Designing a minibinder for SecB

The target is the protein-export chaperone SecB from Staphylococcaceae, possibly a single domain of it. The binder is a 77-residue miniprotein. Every structure and binding effect described here is computed, and none is measured.

Target sequence: MSGELKFLNYEIEELYYRNDVNQNLKNNKMTPSLECSILQNENDKLKFKIRLKIDLGDEEFKKYDFHAIACIIGDFEIREESEYNLIPNAIAMLFPYIRSLISDLTSKGNKKPIILPPININELLRNAEIDKTEN

Starting binder: NDDDDDDQFTVTLEAVDDGIKIKAKATYNDGGKIIEKEKEIFVKVDEDNPERLFRINLPLLIRSLIRAIRERERERQ

Folding the sequences together gives this model.
């Protein structure tokens, strides 16, 4: 059944949640961020890892009354040396897990959970096409 | 090892006052030499809802990763 991409496993590297139960927002803060890393072993080009990290809110509760972090890393394998055009598929396979983690974390503080949008794989592949790059 | 993950491509989207800062970094081995590249751009976005922030910017993150990987492939040919 599988194509050329296998999702082998994922692990949680970090889960963090803190809620402002008593308070007032103040200035100064951390900015929310999204990070994605692709890790490839030069000696085994058929395997790679994808690390996703989402950091929402801020520690001083200036824009949000919570601070949540989820970071996971997934292991992937392709069957043959094909181009890296399968990386968007791998991210789409991994994303639902961090989406679920963020939803669960943000629901624990008697707050409405943050639900990240689902990924449309066909749309993602079309939007990830790189045309004429630089010189 | 365990820097046997020799090639690393990272994109970070960070919300700032008026938009999104996109940072792309690539570190890879090309013929025995370590290559490090990075680029930062700013995209103006009038957005303050986290769910919509990811909808708008996830395609940009993916596009940046694909571009960095393709640049490495061109250099290795």
């Amino acid at each position: 059944m599988s194509g050329e991409l296998k999702f082998l496993n994922y692990e949680i590297e970090e889960l963090y949640y803190r809620n402002d139960v008593n308070q007032n927002l103040k200035n100064n803060k951390m900015t929310p961020s999204l990070e994605c890393s692709i890790l490839q072993n030069e000696n085994d080009k058929l395997k790679f890892k994808i690390r996703l990290k989402i950091d929402l809110g801020d520690e001083e509760f200036k824009k949000y009354d919570f601070h949540a972090i989820a970071c996971i890393i997934g292991d992937f394998e392709i069957r043959e040396e094909s181009e890296y055009n399968l990386i968007p598929n791998a991210i789409a396979m991994l994303f639902p897990y961090i989406r679920s983690l963020i939803s669960d974390l943000t629901s624990k503080g008697n707050k409405k959970p943050i639900i990240l949008p689902p990924i449309n794989i066909n749309e993602l592949l079309r939007n990830a096409e790189i045309d004429k790059t630089e010189n | 090892n365990d820097d046997d993950d020799d090639d690393q491509f990272t994109v970070t989207l960070e919300a700032v006052d008026d938009g999104i800062k996109i940072k792309a970094k690539a570190t890879y081995n090309d013929g025995g030499k370590i290559i490090e590249k990075e680029k930062e751009i700013f995209v103006k976005v009038d957005e303050d809802n986290p769910e919509r922030l990811f909808r708008i910017n996830l395609p940009l993150l993916i596009r940046s990763l694909i571009r960095a990987i393709r640049e490495r492939e061109r250099e290795r040919q």

The site includes a target strand running from S33 to Q40, flanked by loops. Beside it lies a largely hydrophobic surface formed by I87, P88, I91, F95, L124, A128 and the loop from L116 to I119. The starting binder pairs its first strand with the target's through backbone hydrogen bonds, while its helix brings F54 and I62 against the target.

Each design mutates the parent, meaning the best binder so far, and is compared with it. All mutations are in the binder.

Is D6N+R63F expected to be affinity-enhancing or affinity-reducing?

Result: Expected to be reducing. In the parent, loop residue D6 lies against target E42, a like charge, and helix residue R63 has no steady contact. Removing the repulsion looks helpful, yet the mutant cannot be placed reliably on the target. The old contacts do not explain the loss.

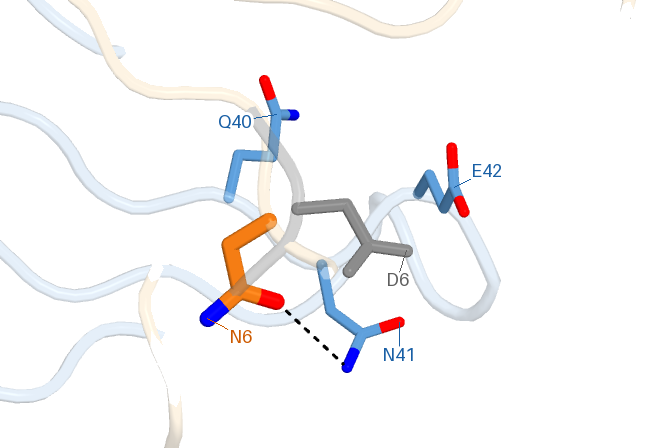
D6N near target Q40, N41 and E42, with the old side chain gray, the new one orange and target residues blue. Each close-up shows one of several predicted models, with close polar atoms joined by dashes; the discussion ignores those that don't recur across predictions.

How is predicted binding affected by A15Y+F54N?

Result: Very negatively. A15, on the binder strand, hydrogen-bonds to the backbone of target P32, and F54, on the helix, rests against target I54, L56 and L116. The mutant has no dependable binding position. Polar asparagine probably suits that hydrophobic patch poorly, and tyrosine may crowd P32, but the effects cannot be separated.

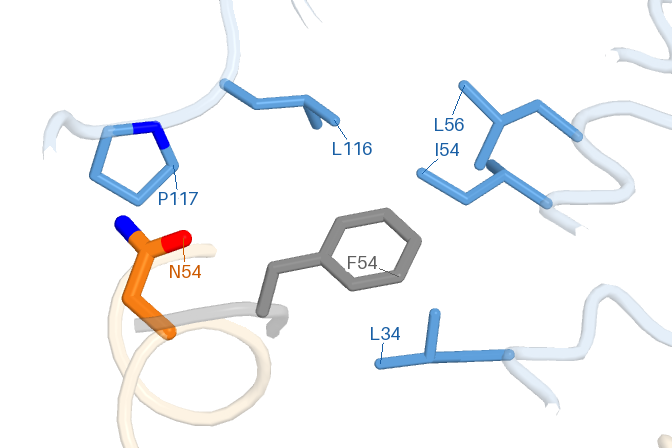
F54N laid onto the parent's pose, near target L34, I54, L56 and L116.

True or false: D4F+R63E is predicted to strengthen binding.

Result: False; predicted binding gets much weaker. Loop residue D4 only grazes target Q40, N41 and E42, and R63 has no steady partner, so the contacts say little about why the modelled pose becomes uncertain. This design shares the loss of R63 with D6N+R63F, which makes that position a suspect.

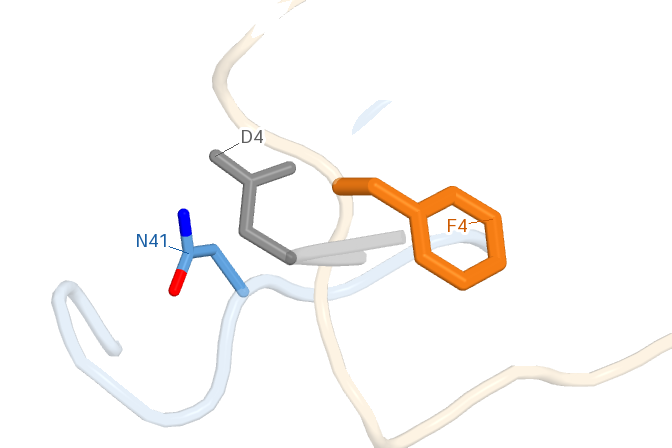
D4F laid onto the parent's pose, near target N41.

Is Q8I+A15P+R76K expected to raise or lower affinity?

Result: Expected to raise it greatly. On the strand, I8 keeps the contact with target L39, now pairing two hydrophobic side chains. P15 gives up alanine's backbone hydrogen bond but nestles against target T31, P32 and S33. On the helix, K76 forms a salt bridge to target E42, where arginine had no steady partner.

The pose shifts, bringing binder L58 and P59 against target L124 and ending the repulsion between binder D6 and target E42. No single mutation can be credited, and all three carry forward in the new parent.

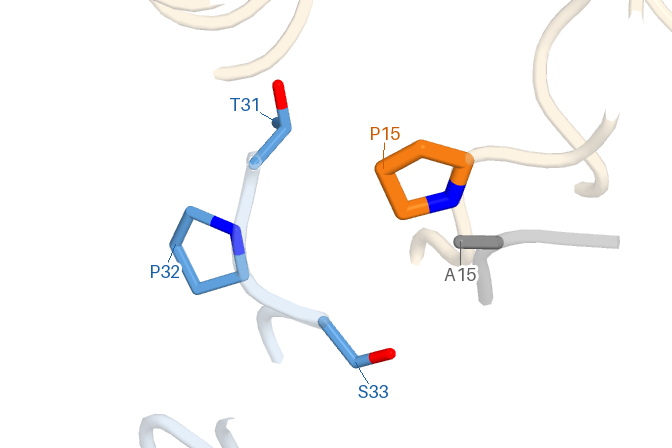
A15P beside target T31, P32 and S33.

What does D5S+E51Q do to predicted binding?

Result: It weakens it greatly. Loop position 5 only brushes the target either way, and helix position 51 touches target P117 as either residue. The pose nevertheless moves, separating binder I8 from target L39 and binder L58 from target L124. Both mutations remove a negative charge, but their own contacts do not account for the shift.

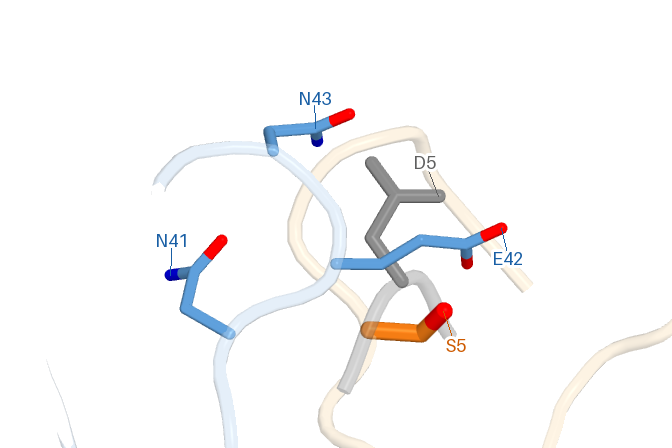
D5S near target N41, E42 and N43.

True or false: P50V+R72Y improves modelled binding.

Result: False; modelled binding is much weaker. P50 touches target K29 and M30, whereas valine keeps only M30. Further along the helix, Y72 skims target Q40 much as arginine did, and the salt bridge from binder K76 to target E42 disappears. Proline may help shape the start of the helix, though either mutation could be responsible.

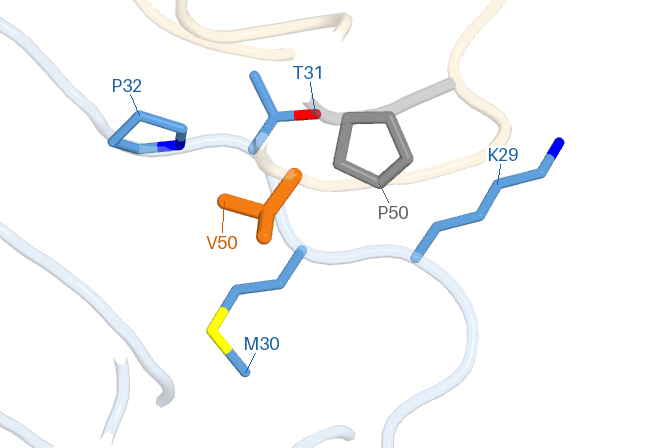
P50V near target K29, M30, T31 and P32.

Should L58G+R72L be expected to enhance or reduce affinity?

Result: Expected to reduce it sharply. L58 sits against target I119 and L124, while R72 only skirts target Q40. The mutant finds no reliable placement. Glycine removes a hydrophobic side chain and tends to destabilize helices, a plausible cause, although R72 changes too.

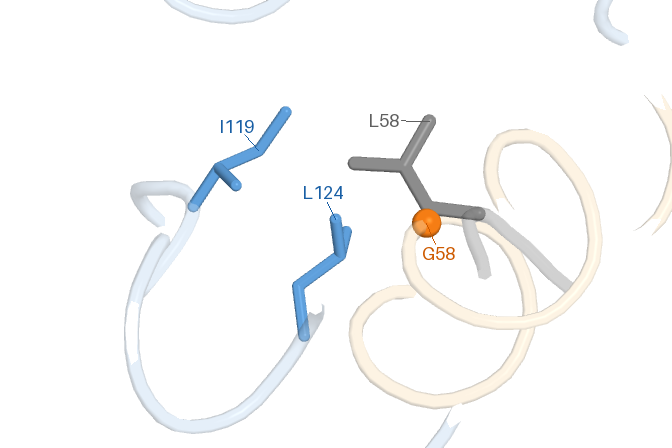
L58G beside target I119 and L124.

How does computed binding respond to D5Q+I62W?

Result: Very negatively. Position 5 stays at the fringe. On the helix, I62 fits among target P88, I91, L124 and A128; tryptophan reaches I87 but loses I91. Binder L58 also parts from target L124, and binder T12 loses its hydrogen bond to target E35. The large ring may keep the helix from seating closely.

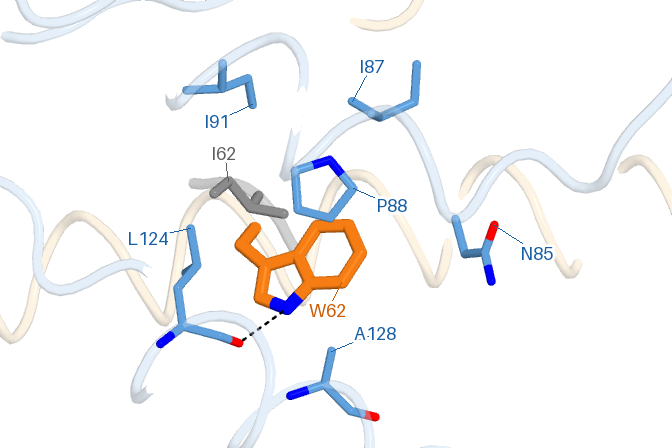
I62W among target I87, P88, I91, L124 and A128.

True or false: D2N+T12I strengthens predicted binding.

Result: True, predicted binding improves. D2, near the binder's N-terminus, scarcely meets target N41, and asparagine has no steady contact. On the strand, I12 loses threonine's hydrogen bond to target E35 but still lies against that residue, and binder L61 gains contact with target L34. Isoleucine favors strands and may cover the nonpolar stem of E35, though its share is not isolated. This design becomes the parent.

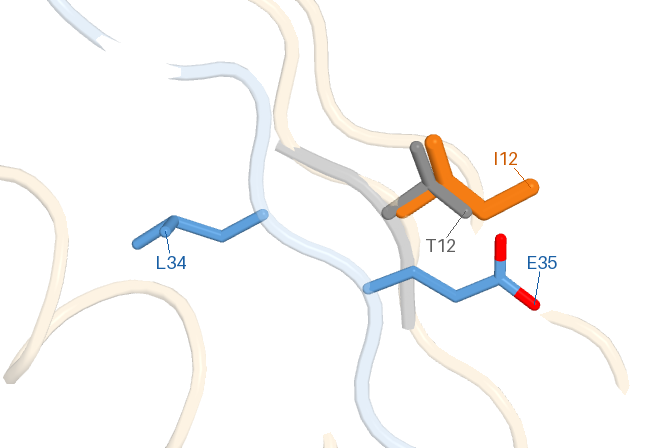
T12I beside target L34 and E35.

Is D7Q+V11Y expected to be affinity-enhancing or affinity-reducing?

Result: Expected to be strongly reducing. Both strand positions keep their backbone hydrogen bonds, to target Q40 and C36 respectively, and Q7 removes a repulsion with target E42. Yet the pose shifts, and binder F54 and L58 lose target F95 and L124. Tyrosine's bulk may displace the helix even while the strands stay paired.

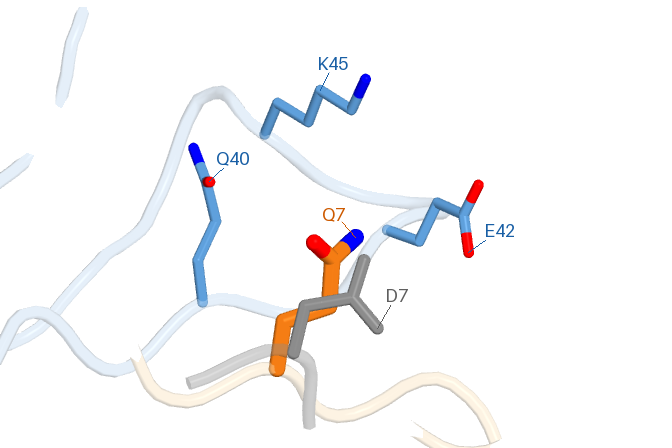
D7Q near target Q40, E42 and K45.

How is modelled binding affected by D17T+L65I?

Result: Negatively. Loop position 17 has no steady contact before or after. On the helix, L65 spans target C36 and I38, but isoleucine reaches only I38, and binder L61 loses target L34. Isoleucine branches closer to the backbone, so it may lack the reach needed here.

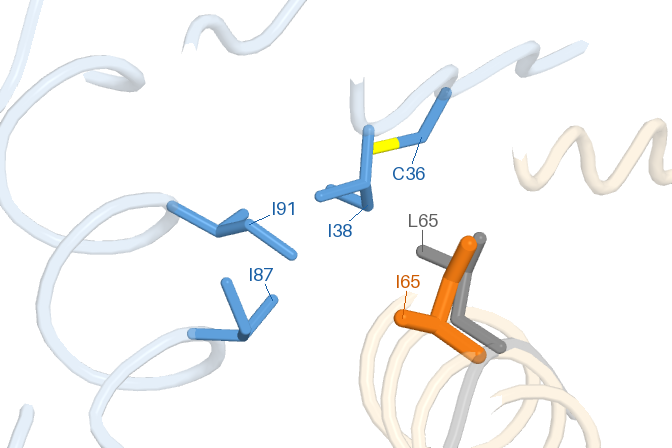
L65I near target C36, I38, I87 and I91.

True or false: V16Y+E47Q+R55W is predicted to tighten binding.

Result: False; predicted binding is far weaker. Loop positions 16 and 47 make little or no contact in either form. On the helix, W55 settles against target P118 and I119, where arginine made only glancing contact, but binder E51 loses target P117. Added contact does not guarantee a better design, and the cause here remains unclear.

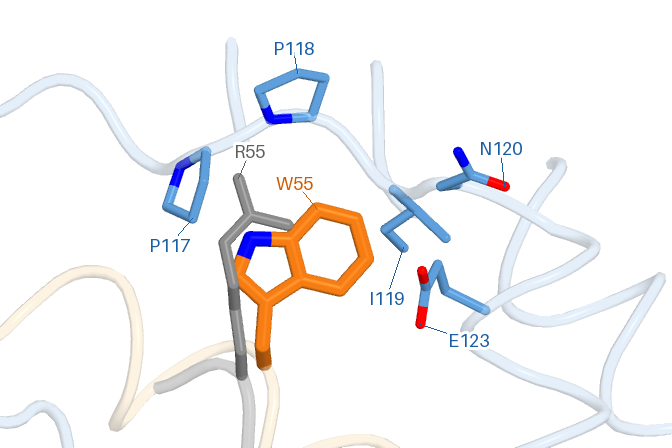
R55W near target P117, P118, I119 and E123.

Is affinity expected to rise or fall with L53I+R55L?

Result: Expected to fall. Helix position 53 keeps its contact with target T31, and L55 leans on target P117. Meanwhile, binder R63 loses target A128 and its hydrogen bond to the backbone of target N127. Both hydrophobic replacements of R55 appear in poorer designs, hinting that a long polar side chain suits this edge.

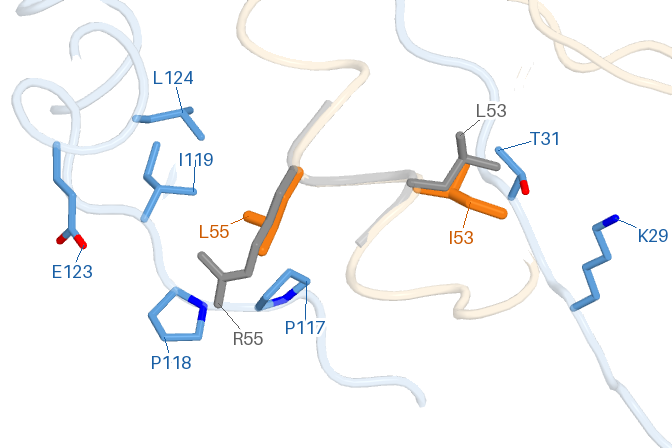
R55L+L53I near target T31, P117, P118 and I119.

How's predicted binding affected by E51N+R72M?

Result: Very negatively. The shorter N51 hardly reaches target P117, and methionine cannot keep the hydrogen bond that R72 makes to target Q40 in this parent. Binder L61 and R63 also lose target L34 and A128. Each mutation thins a helix contact, so both may contribute.

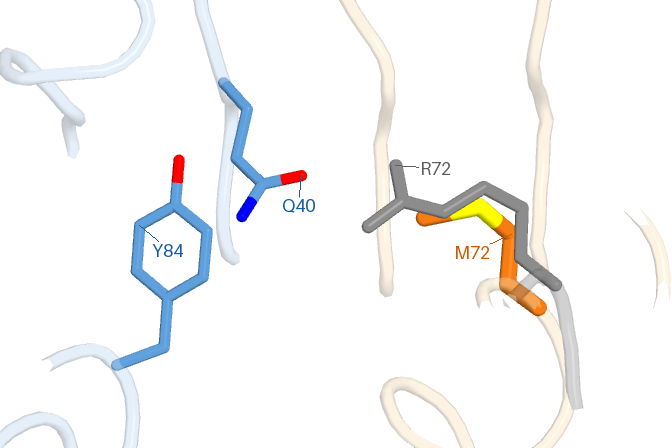
R72M near target Q40 and Y84.

True or false: L53I+I62F strengthens computed binding.

Result: False; computed binding drops steeply. I53 still touches target T31, but F62 leaves the pocket around target P88, I91, L124 and A128 for C36 and I38, and the pose shifts. L53I also appears in the milder loss with R55L. Together with I62W, that suggests an aromatic ring is too bulky at position 62.

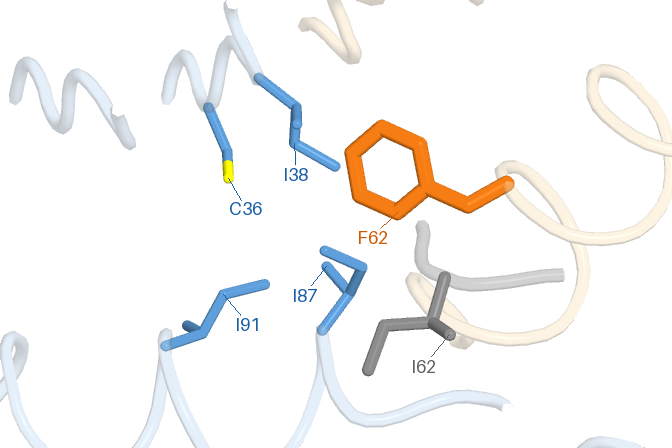
I62F with the parent laid onto the new pose, near target C36, I38, I87 and I91.

Is I8S+L58N expected to help or hurt affinity?

Result: Expected to hurt it badly. I8 covers target L39, and L58 meets target I119 and L124. With both made polar, the model no longer places the binder reliably. As with L58G, losing hydrophobic contact in the middle of the helix is a likely contributor.

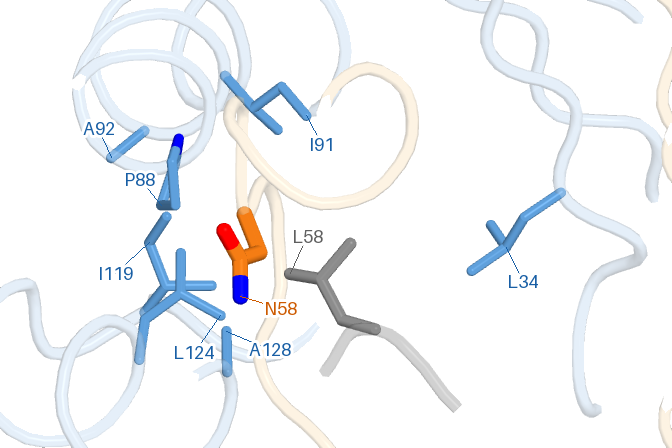
L58N laid onto the parent's pose, near target L34, I91, I119 and L124.

What happens to modelled binding with D7E+F9L+L61V?

Result: It suffers greatly. L9 keeps the backbone bond to target I38, but the backbone partner of target Q40 switches from binder position 7 to D6, suggesting a slipped strand. E7 gains a salt bridge to target R51 while approaching the like-charged target E35. On the helix, V61 loses leucine's contacts with target L34 and C36, probably because it is too short.

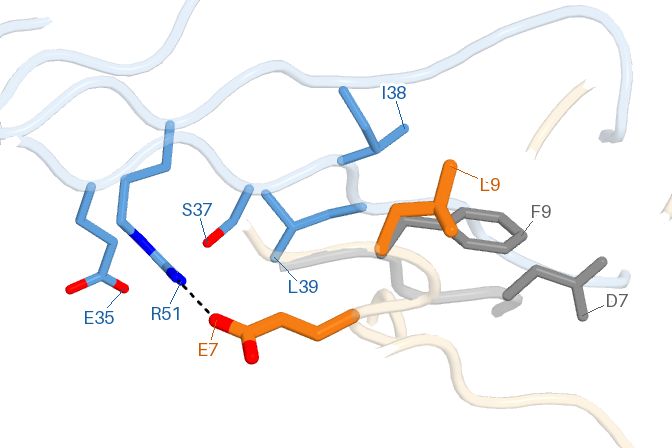
D7E+F9L with the parent laid onto the new pose, near target E35, S37, I38, L39 and R51.

True or false: L13E+P50Q+R63K is predicted to improve binding.

Result: False; predicted binding is much weaker. In the parent, L13 pairs with the backbone of target L34, P50 touches target K29, and R63 meets target N127 and A128. The mutant has no trustworthy pose. A charge at strand position 13 may be unwelcome near this hydrophobic surface, but the other mutations could matter as much.

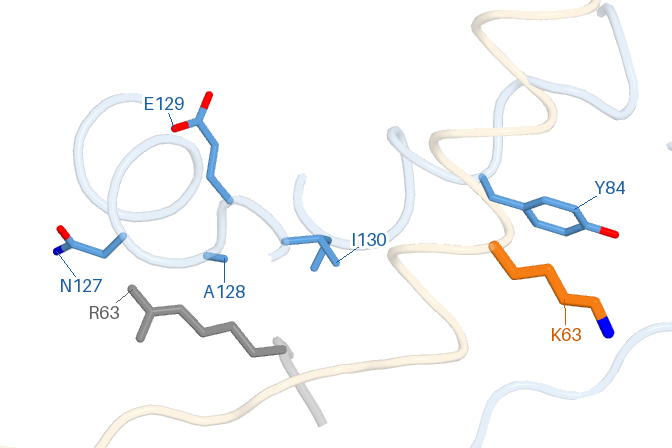
R63K laid onto the parent's pose, near target Y84, N127 and A128.

Is P59G+L61M expected to be affinity-enhancing or affinity-reducing?

Result: Expected to be enhancing. G59 gives up most of proline's contact with target L124 and N127, while M61 keeps target L34 and C36. Binder R55 gains a hydrogen bond to the backbone of target P118, and binder I69 reaches target I38. Removing a mid-helix proline may let the helix relax, and flexible methionine may adapt to that fit. Both mutations are kept.

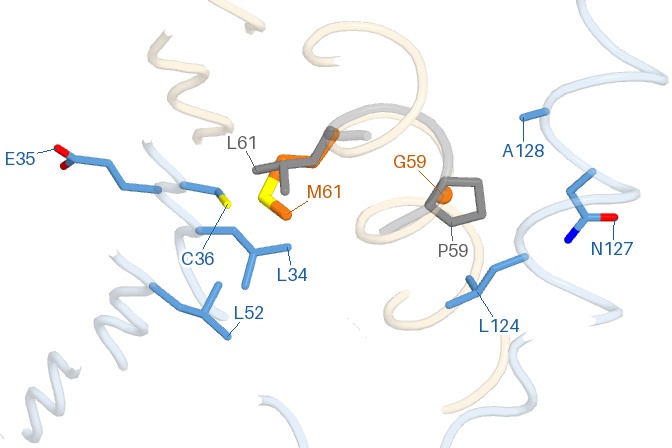
P59G+L61M near target L34, C36, L124 and N127.

That design is the best overall, and is predicted to bind far better than the starting binder, with a confidently modelled interface. It carries D2N+Q8I+T12I+A15P+P59G+L61M+R76K.

Final binder: NNDDDDDIFTVILEPVDDGIKIKAKATYNDGGKIIEKEKEIFVKVDEDNPERLFRINLGLMIRSLIRAIREREREKQ

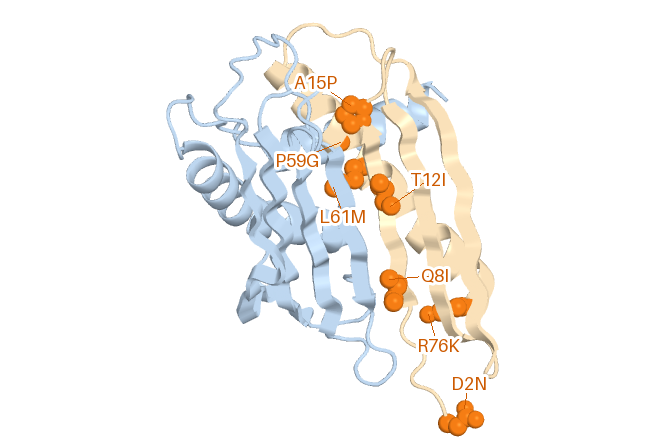
The final complex, with the target pale blue, the binder pale orange and side chains that differ from the start as orange spheres.

What does this target want from a binder? The predictions favor a strand whose positions 7, 9, 11 and 13 pair with the backbone of target Q40, I38, C36 and L34. The preferred designs have isoleucine at 8 and 12, against target L39 and E35, and proline at 15, beside target P32.

On the helix, the predictions favor hydrophobic side chains of the right size: phenylalanine at 54 against target F95 and L116, leucine at 58 against target I119 and L124, and isoleucine at 62 against target P88 and I91. Methionine at 61 and leucine at 65 have the reach to cover the target strand. Around the edges, they favor keeping P50, E51, R55, R63 and R72.

They disfavor polar or tiny residues at 54 and 58, aromatic rings at 11 and 62, and side chains with less reach at 61 and 65. Because every design combines mutations, each of these preferences remains an inference.